# Maturing a nanobody against a DUF4258 domain, one step at a time

The target is a bacterial DUF4258 domain-containing protein.

Target sequence: MKIQYSKHALAKIEERKIDKTLIERVLINAELTFYDIVNRTFVGISKVKIQEFETNLVVVYTKSEENFKIVTVYPCKNIEKEIKAKEKNRWIRI

Starting nanobody, numbered sequentially from its first residue rather than by an antibody scheme: QVQLQESGGGSVQAGGSLKLSCAASGRTTDISAMGWFRQAPGQDREFVATISKKGKTQYADSVKGRFTISRDNAKNTGYLQMNSLKPEDTAVYYCAAFIRDPSGPLAPYVYWGQGTQVTVSS

Backbone model:
């Protein structure tokens, strides 16, 4: 498994102080997984701790065989609201 | 590990109907959703419809009300009923299978078919 990060994802990781090992855990074993039909990306979501706070980490990535490219990452406090919004027109649950 | 074979494409006059099929083989128990996408010459591949294992559907606005996606989980086959066809629906139609296998190291995954041509003449 090879993981590459986009320039945008690296900036978000630094800005939010996200441990890359959390991102890797989401790639391997997400609690929820969606496919974004507009961007043609996978979306993995898991509950994580970032600097003592429990939150949901959303990892947006593409995948080609054994290679992952992280497009962006973000913590999301109200994941149910995000899912309802995105499932309407963009995310299919897988 | 999953192979997809589309069928049912062809030529039809505007206003006509076609039904596409997508037969999945291999490790099909892990298919959590099936979908249809299409690509016209010189265009990007665009979303048409998806259906989850539990039957929840989504459609592109351009086909809503005219196309119906369905699946037969026992046969591992997805279908796209296309009614009131227009010349703008002319494209190669691709089946997609979305896999979530919690025991597999490469989950999730998307498998694509080879495509079937749909041509709608005026």
């Amino acid at each position: 498994m090879k993981i590459q990060y986009s320039k945008h994802a690296l900036a978000k990781i630094e800005e939010r102080k996200i441990d890359k090992t959390l991102i890797e855990r989401v790639l391997i074993n997400a609690e929820l997984t969606f496919y974004d039909i507009v961007n043609r990306t996978f979306v993995g979501i898991s509950k994580v701790k970032i600097q003592e706070f429990e939150t949901n980490l959303v990892v947006v990535y593409t995948k080609s065989e054994e290679n992952f490219k992280i497009v962006t990452v973000y913590p999301c406090k109200n994941i149910e609201k995000e899912i309802k919004a995105k499932e309407k027109n963009r995310w299919i649950r897988i | 590990q999953v192979q997809l074979q589309e069928s049912g494409g062809g030529s039809v006059q505007a206003g006509g109907s076609l039904k596409l099929s997508c037969a999945a083989s291999g490790r099909t128990t892990d298919i959590s959703a099936m979908g249809w996408f299409r690509q016209a010459p010189g265009q990007d591949r665009e979303f048409v419809a998806t259906i989850s294992k539990k039957g929840k559907t989504q459609y592109a606005d351009s086909v809503k009300g005219r196309f119906t996606i369905s699946r037969d989980n026992a046969k591992n086959t997805g279908y796209l009923q296309m009614n009131s066809l227009k010349p703008e629906d002319t494209a190669v139609y691709y089946c997609a299978a979305f896999i979530r296998d919690p025991s597999g190291p490469l989950a999730p995954y998307v498998y694509w078919g080879q495509g079937t041509q749909v041509t709608v003449s005026s």

The structures and effects described here are computed, not measured: each reported effect rests on an interface score from a structure prediction model.

## CDR3 beside the target's Ile28 and Lys63

Step 1 makes two mutations in CDR3, the nanobody's longest binding loop: Leu106 to Lys and Ala107 to Val. In the starting design, which serves as the first template, Leu106 has no lasting contact with the target, and Ala107 only grazes the target's Leu27 and Lys63. The double variant's affinity probably rises above that of the template, so it becomes the new template. Lys106 now shares a backbone-to-backbone hydrogen bond with the target's Ile28 and rests against Asn29, while Val107 reaches Ile28, Lys63 and Phe68. A likely reason is that Val offers more nonpolar surface than Ala, though the two mutations were not separated.

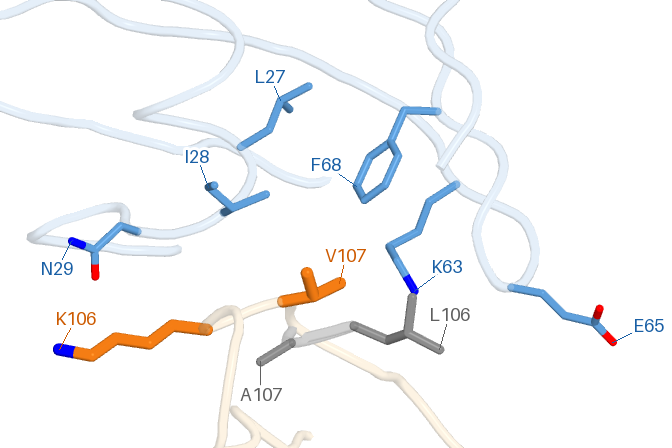
Leu106 to Lys and Ala107 to Val, with the old side chains in gray, the new ones in orange and target residues including Ile28, Asn29, Lys63 and Phe68 in blue. Dashes in these pictures mark polar contacts in a single prediction; a bond that most other predictions lack is treated as absent in the text.

Step 2 is a single mutation, Pro108 to Ala. In the template, Pro108 lies against the target's Thr33, Phe42 and Tyr61, and its backbone hydrogen-bonds to Lys63. Judged against the template, Pro108 to Ala is predicted to confer diminished binding to the target, and the template stays. Ala108 keeps only the contact with Phe42, and the hydrogen bond to Lys63 disappears. The smaller side chain probably leaves too little surface to cover this patch.

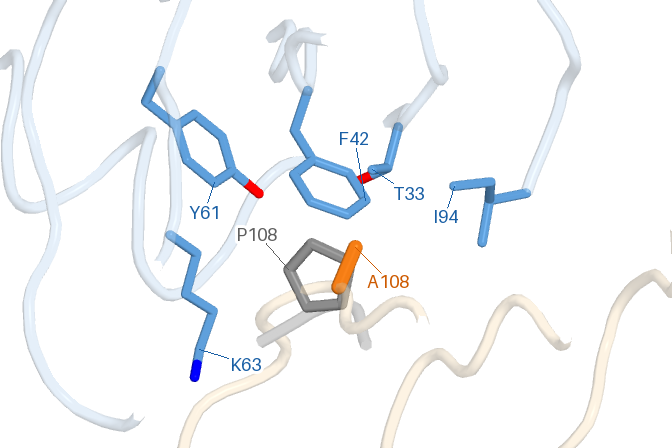
Pro108 to Ala, shown with the target's Thr33, Phe42, Tyr61, Lys63 and Ile94.

Step 3 combines Ser32 to Thr, in CDR1, with Lys106 to Phe, in CDR3. Ser32 touches the target's Ile94; Lys106 holds the backbone hydrogen bond with Ile28 and sits against Asn29. With both mutations in place, the binder appears, in the predictions, to underperform the template, which is kept. Thr32 still meets Ile94, but Phe106 has only a faint contact with Ile28 and loses the hydrogen bond, and the binder's Val107 also comes away from Ile28. The bulky aromatic ring may fit poorly here, although the Thr mutation came with it.

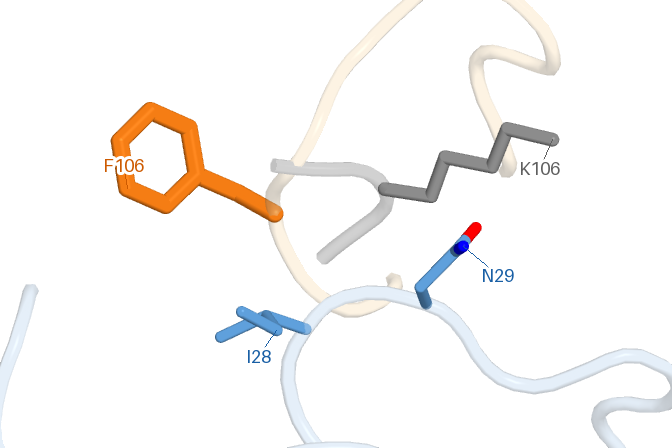
Lys106 to Phe, shown with the target's Ile28 and Asn29.

## Three loops at once

Step 4 changes one residue in each loop: Ser32 to Leu in CDR1, Thr50 to Ile in CDR2 and Pro105 to Trp in CDR3. Ser32 contacts the target's Ile94, Thr50 contacts Ile92, and Pro105 makes only slight contact with Ile28. The triple variant's affinity probably sinks below that of the template, which remains in use. Trp105 does reach Met1, Leu27 and Ile28, and Ile50 keeps Ile92. However, Leu32 loses its steady contact, and the binder's Arg100 gives up a hydrogen bond to the backbone of Ala30 as well as its contacts with Thr33 and Ile94. The large Trp may gain surface at one edge at the expense of the fit elsewhere.

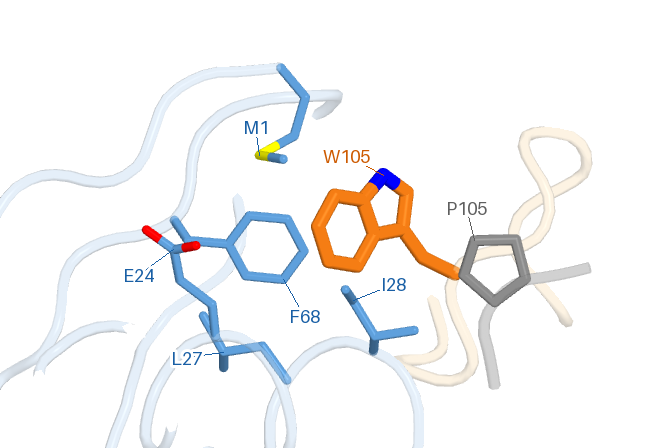
Pro105 to Trp, shown with target residues including Met1, Leu27 and Ile28.

Step 5 also spans the loops: Ser32 to Leu, Gln58 to Val in CDR2 and Phe98 to Met in CDR3. Ser32 touches Ile94, the Gln58 side chain hydrogen-bonds to the backbone of the target's Glu87 and Trp91, and Phe98 lies against Tyr35 and Ile94. Judged against the template, this trio is predicted to confer far weaker binding to the target, and the template stands. The model settles on no reliable placement for the variant, so there are no new contacts to read. One plausible contributor is Val58, whose nonpolar side chain cannot replace the hydrogen bonds of Gln.

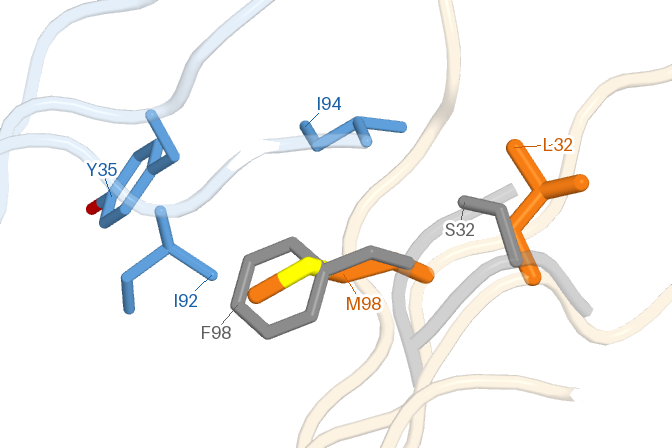
Ser32 to Leu and Phe98 to Met, shown with the target's Tyr35, Ile92 and Ile94.

## Arg100 and the residues around it

Step 6 isolates Arg100 to Glu in CDR3. The Arg side chain hydrogen-bonds to the backbone of the target's Ala30 and lies along Thr33 and Ile94. With Glu100 in place, the binder appears, in the predictions, to underperform the template, which is retained. Glu100 has only marginal contact with Thr33 and Ile94, the hydrogen bond is gone, and the binder's Lys106 loses Asn29. Glu is shorter than Arg and carries the opposite charge, so it probably cannot stand in for it.

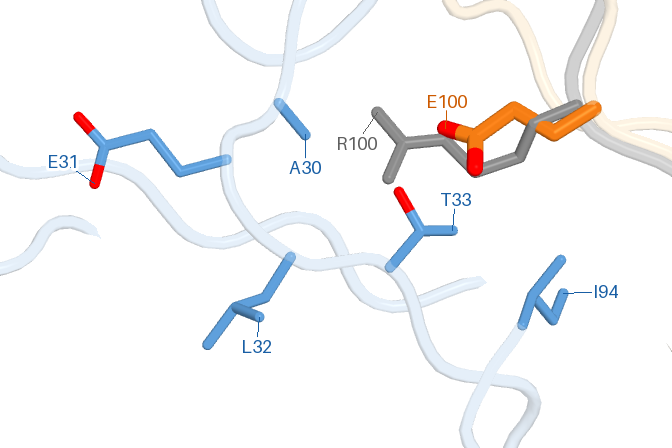
Arg100 to Glu, shown with target residues including Ala30, Thr33 and Ile94.

Step 7 pairs the same Arg100 to Glu with Ser32 to His in CDR1. The original residues meet on the target's Ile94, and Arg100 also holds Ala30 and Thr33. The double variant's affinity probably sinks far below that of the template, which does not change. His32 keeps its contact with Ile94, whereas Glu100 finds no lasting contact at all, and Lys106 again loses Asn29. The loss of Arg100 likely matters here too, but the contacts do not show why the drop is larger than in step 6.

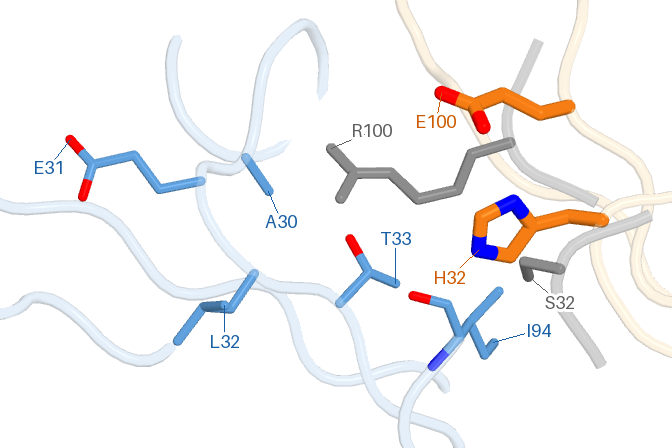
Ser32 to His and Arg100 to Glu, shown with target residues including Ala30, Thr33 and Ile94.

Step 8 joins Ser32 to Ile with Pro108 to Asp. Ser32 touches Ile94; Pro108 covers Thr33, Phe42 and Tyr61, with its backbone hydrogen-bonded to Lys63. Judged against the template, the pair is predicted to confer far poorer binding to the target, and the template carries on. The modelled complex is too uncertain to give any new contacts. A charged Asp probably suits the aromatic surroundings of position 108 badly, though the Ile mutation could contribute.

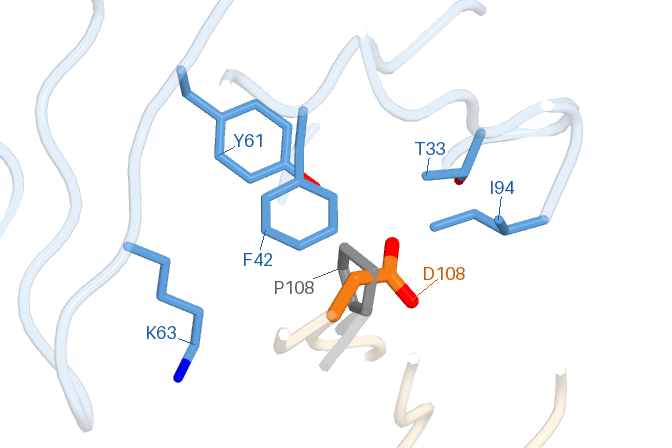
Pro108 to Asp, shown with the target's Thr33, Phe42, Tyr61, Lys63 and Ile94.

## CDR2 position 50 and its partners

Step 9 is Thr50 to Arg alone. Thr50 sits in CDR2 against the target's Ile92. With Arg50 in place, the binder appears, in the predictions, to underperform the template, which is kept. Arg50 still touches Ile92, but the binder's Arg100 loses its partners Ala30, Thr33 and Ile94, and the framework residue Arg45 now lies near the target's Arg40, a pairing of like charges. The added bulk and charge at position 50 may disturb the fit around it.

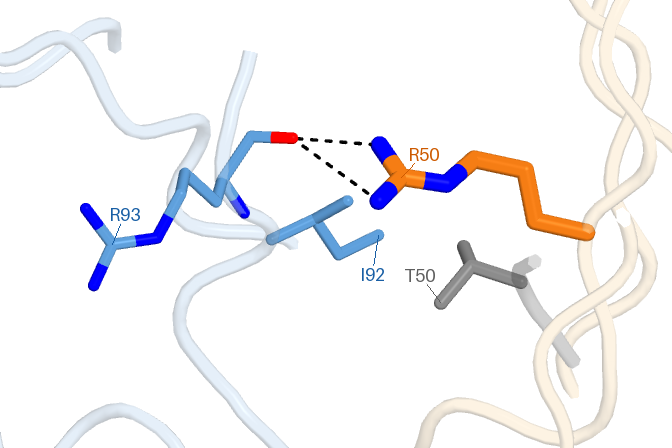
Thr50 to Arg, shown with the target's Ile92 and Arg93.

Step 10 repeats Thr50 to Arg and adds Ile99 to Gly and Tyr109 to Ser, both in CDR3. Thr50 contacts Ile92, Ile99 lightly brushes Ile94, and Tyr109 has slight contact with Phe42 and Lys63. The triple variant's affinity probably sinks below that of the template, which stays in place. Arg50 keeps Ile92, Gly99 still skims Ile94, and Ser109 gains a hydrogen bond to Lys63. Against that, Arg100 loses Thr33 and Ile94, and Lys106 loses Asn29. Arg50 may again be part of the cost, but the three mutations cannot be told apart.

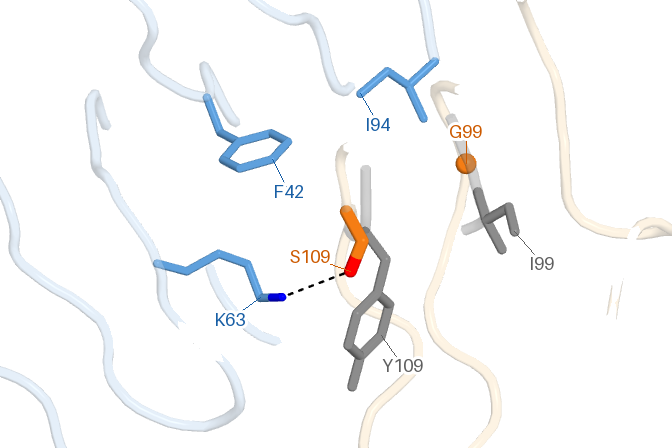
Ile99 to Gly and Tyr109 to Ser, shown with the target's Phe42, Lys63 and Ile94.

Step 11 puts Thr50 to Ile together with Arg100 to Glu. Thr50 rests on Ile92, while Arg100 holds the backbone of Ala30 and lies against Thr33 and Ile94. Judged against the template, the pair is predicted to confer much weaker binding to the target, and the template is unchanged. Ile50 keeps Ile92, but Glu100 has no stable partner. Pro108 gains Ile94 and Tyr109 gains Lys63, yet Pro108's backbone hydrogen bond to Lys63 is lost, as is Lys106's contact with Asn29. The missing Arg100 contacts are a probable factor, in line with step 6.

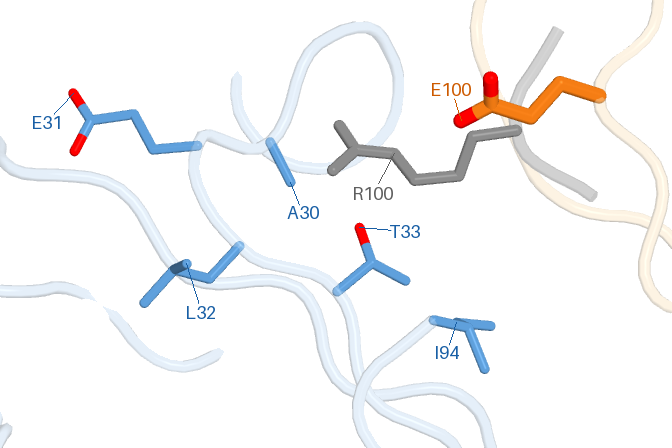
Arg100 to Glu, shown with target residues including Ala30, Thr33 and Ile94.

Step 12 combines Thr50 to Tyr with Pro108 to Met. Thr50 touches Ile92; Pro108 covers Thr33, Phe42 and Tyr61 and hydrogen-bonds through its backbone to Lys63. With both mutations in place, the binder appears, in the predictions, to underperform the template, which is retained. Tyr50 holds on to Ile92, and Met108 touches Thr33, Phe42 and Ile94 but lacks the hydrogen bond. The contact of Ser32 with Ile94 and the hydrogen bonds of Gln58 and Arg100 also vanish. Two larger side chains may be more than this interface can absorb.

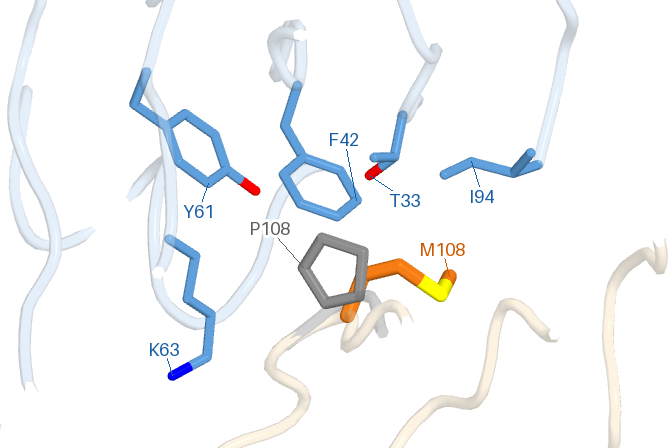
Pro108 to Met, shown with the target's Thr33, Phe42, Tyr61, Lys63 and Ile94.

## The centre of CDR3

Step 13 is Val107 to Ile alone. Val107, introduced in step 1, lies against the target's Ile28, Lys63 and Phe68. The Val107 to Ile variant's affinity probably rises above that of the template, and it becomes the new template. Ile107 contacts Lys63 and Phe68, with Ile28 no longer listed among its neighbours, so the contacts alone do not explain the gain. The slightly larger nonpolar side chain may simply fill the space better.

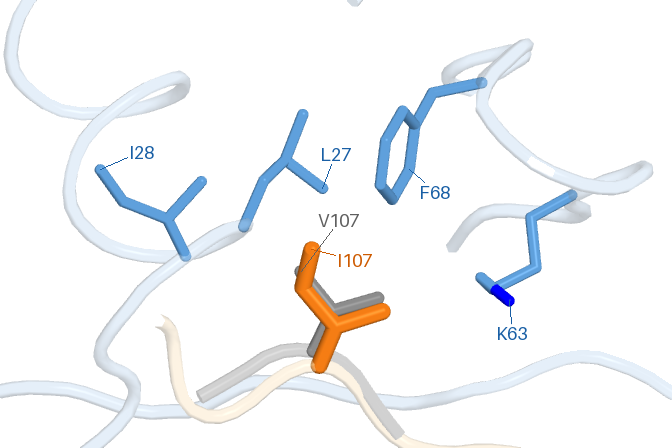
Val107 to Ile, shown with the target's Leu27, Ile28, Lys63 and Phe68.

Step 14 makes three CDR3 mutations: Phe98 to Leu, Lys106 to Tyr and Pro108 to Ser. Phe98 touches Tyr35, Ile92 and Ile94; Lys106 has its backbone hydrogen bond with Ile28 and contact with Asn29; Pro108 covers Thr33 and Phe42 and hydrogen-bonds through its backbone to Lys63. Judged against the template, the trio is predicted to confer far weaker binding to the target, and the template holds. No dependable complex emerges, so the new contacts are unknown. Replacing aromatic Phe98 with Leu may contribute, but nothing here isolates it.

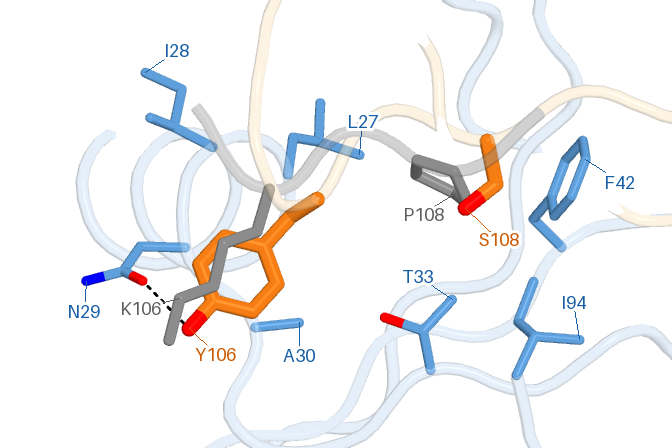
Lys106 to Tyr and Pro108 to Ser, shown with target residues including Ile28, Asn29, Thr33 and Phe42.

Step 15 brings in Thr50 to Val, Pro108 to Asn and Tyr109 to Leu. Thr50 contacts Ile92, Pro108 has the partners just described, and Tyr109 lightly meets Phe42 and Lys63. With the three in place, the binder appears, in the predictions, to fall far short of the template, which is kept. The binder shifts on the target. Val50 keeps Ile92 and Leu109 leans on Lys63, but Asn108 retains only a trace of contact with Lys63, and Arg100 loses Thr33. Polar Asn is probably a poor substitute for Pro beside Phe42.

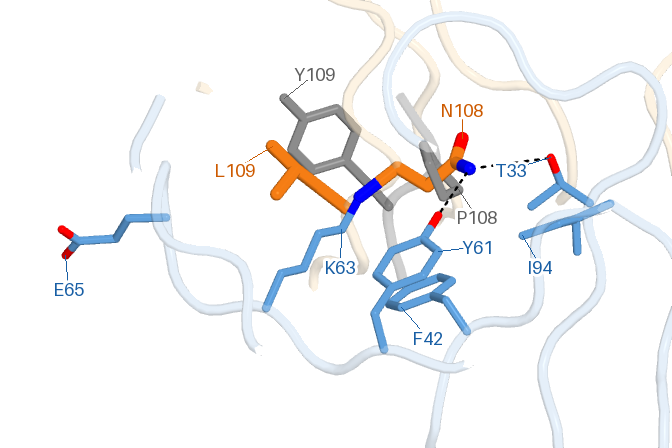
Pro108 to Asn and Tyr109 to Leu, shown with target residues including Thr33, Phe42, Tyr61 and Lys63.

## CDR1 and the two ends of the CDR3 contact

Step 16 changes Ala33 to Val in CDR1, and Pro105 to Leu and Val110 to Leu in CDR3. Ala33 skims the target's Ile92 and Arg93, Pro105 has slight contact with Ile28, and Val110 lies against Phe42. The triple variant's affinity probably rises above that of the template, and it becomes the new template. Val33 now also brushes Ile94, Leu105 settles against Ile28, and Leu110 moves its contact from Phe42 to Tyr35. All three add nonpolar surface beside a largely nonpolar set of target residues, which may explain the gain, but no single mutation can claim it.

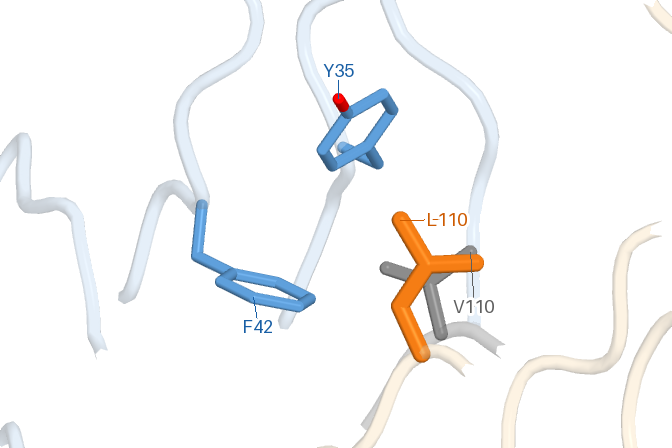
Val110 to Leu, shown with the target's Tyr35 and Phe42.

Step 17 combines Ser32 to Thr, Gly104 to Thr and Tyr109 to Ser. Ser32 touches Ile94, Gly104 has no lasting contact, and Tyr109 lightly meets Phe42, Lys63, Glu65 and Glu66. Judged against the template, the trio is predicted to confer diminished binding to the target, and the template stays. Thr32 has a weaker hold on Ile94, Thr104 just reaches Glu66, and Ser109 hydrogen-bonds to Lys63. Meanwhile, Lys106 loses its backbone hydrogen bond with Ile28. Small, polar Ser109 may give up useful surface, though the mutations are not separated.

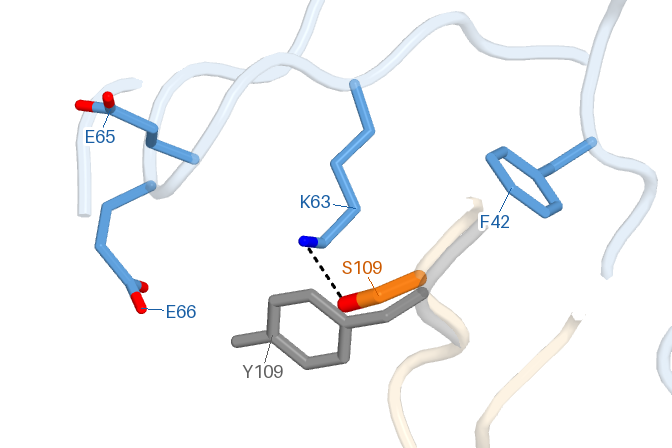
Tyr109 to Ser, shown with the target's Phe42, Lys63, Glu65 and Glu66.

The best design overall is therefore the template from step 16, which is predicted to bind far better than the starting nanobody. It carries Val33, Leu105, Lys106, Ile107 and Leu110.

Final nanobody sequence: QVQLQESGGGSVQAGGSLKLSCAASGRTTDISVMGWFRQAPGQDREFVATISKKGKTQYADSVKGRFTISRDNAKNTGYLQMNSLKPEDTAVYYCAAFIRDPSGLKIPYLYWGQGTQVTVSS

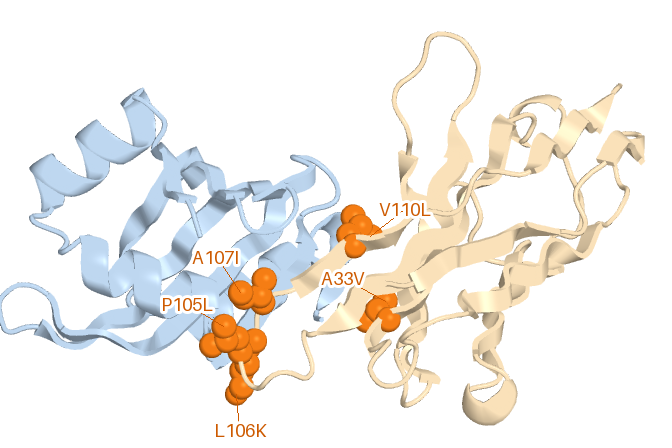
The whole final complex, with the target in pale blue, the binder in pale orange and the side chains that differ from the start as orange spheres.

## What this target wants from a binder

The predictions favor a CDR3 that lays nonpolar side chains along the target. Position 107 has the clearest evidence: Val arrives in a favorable pair, and Ile then improves on it alone. Leu at 105 and 110 and Val at 33 look favorable as a group. Trp at 105 appears only in a weaker trio, so its own effect is open.

Pro108 is worth keeping. Ala is predicted to be worse by itself, and Asp, Met, Ser and Asn all occur in weaker combinations. Arg100 also deserves protection: Glu is predicted to hurt alone and appears in two still poorer pairs. An acidic residue there is best avoided.

At position 50, against the target's Ile92, Thr is favored. Arg is predicted to be worse alone, while Ile, Tyr and Val appear only in losing combinations, even though each keeps the Ile92 contact. Holding one contact is not enough if its neighbours come loose.

Other advice is more tentative, because the mutations came in groups. Lys106 enters with a favorable pair, and aromatic replacements appear only in weaker sets. Ser32, Gln58, Phe98 and Tyr109 are sensible to leave alone, since every variant changing them is predicted to be weaker. In the final model, framework residues contribute too: the binder's Asp44 forms a salt bridge with the target's Arg40, and its Phe37 and Phe47 lie against the target's Ile37. These were never varied, so their importance remains an expectation.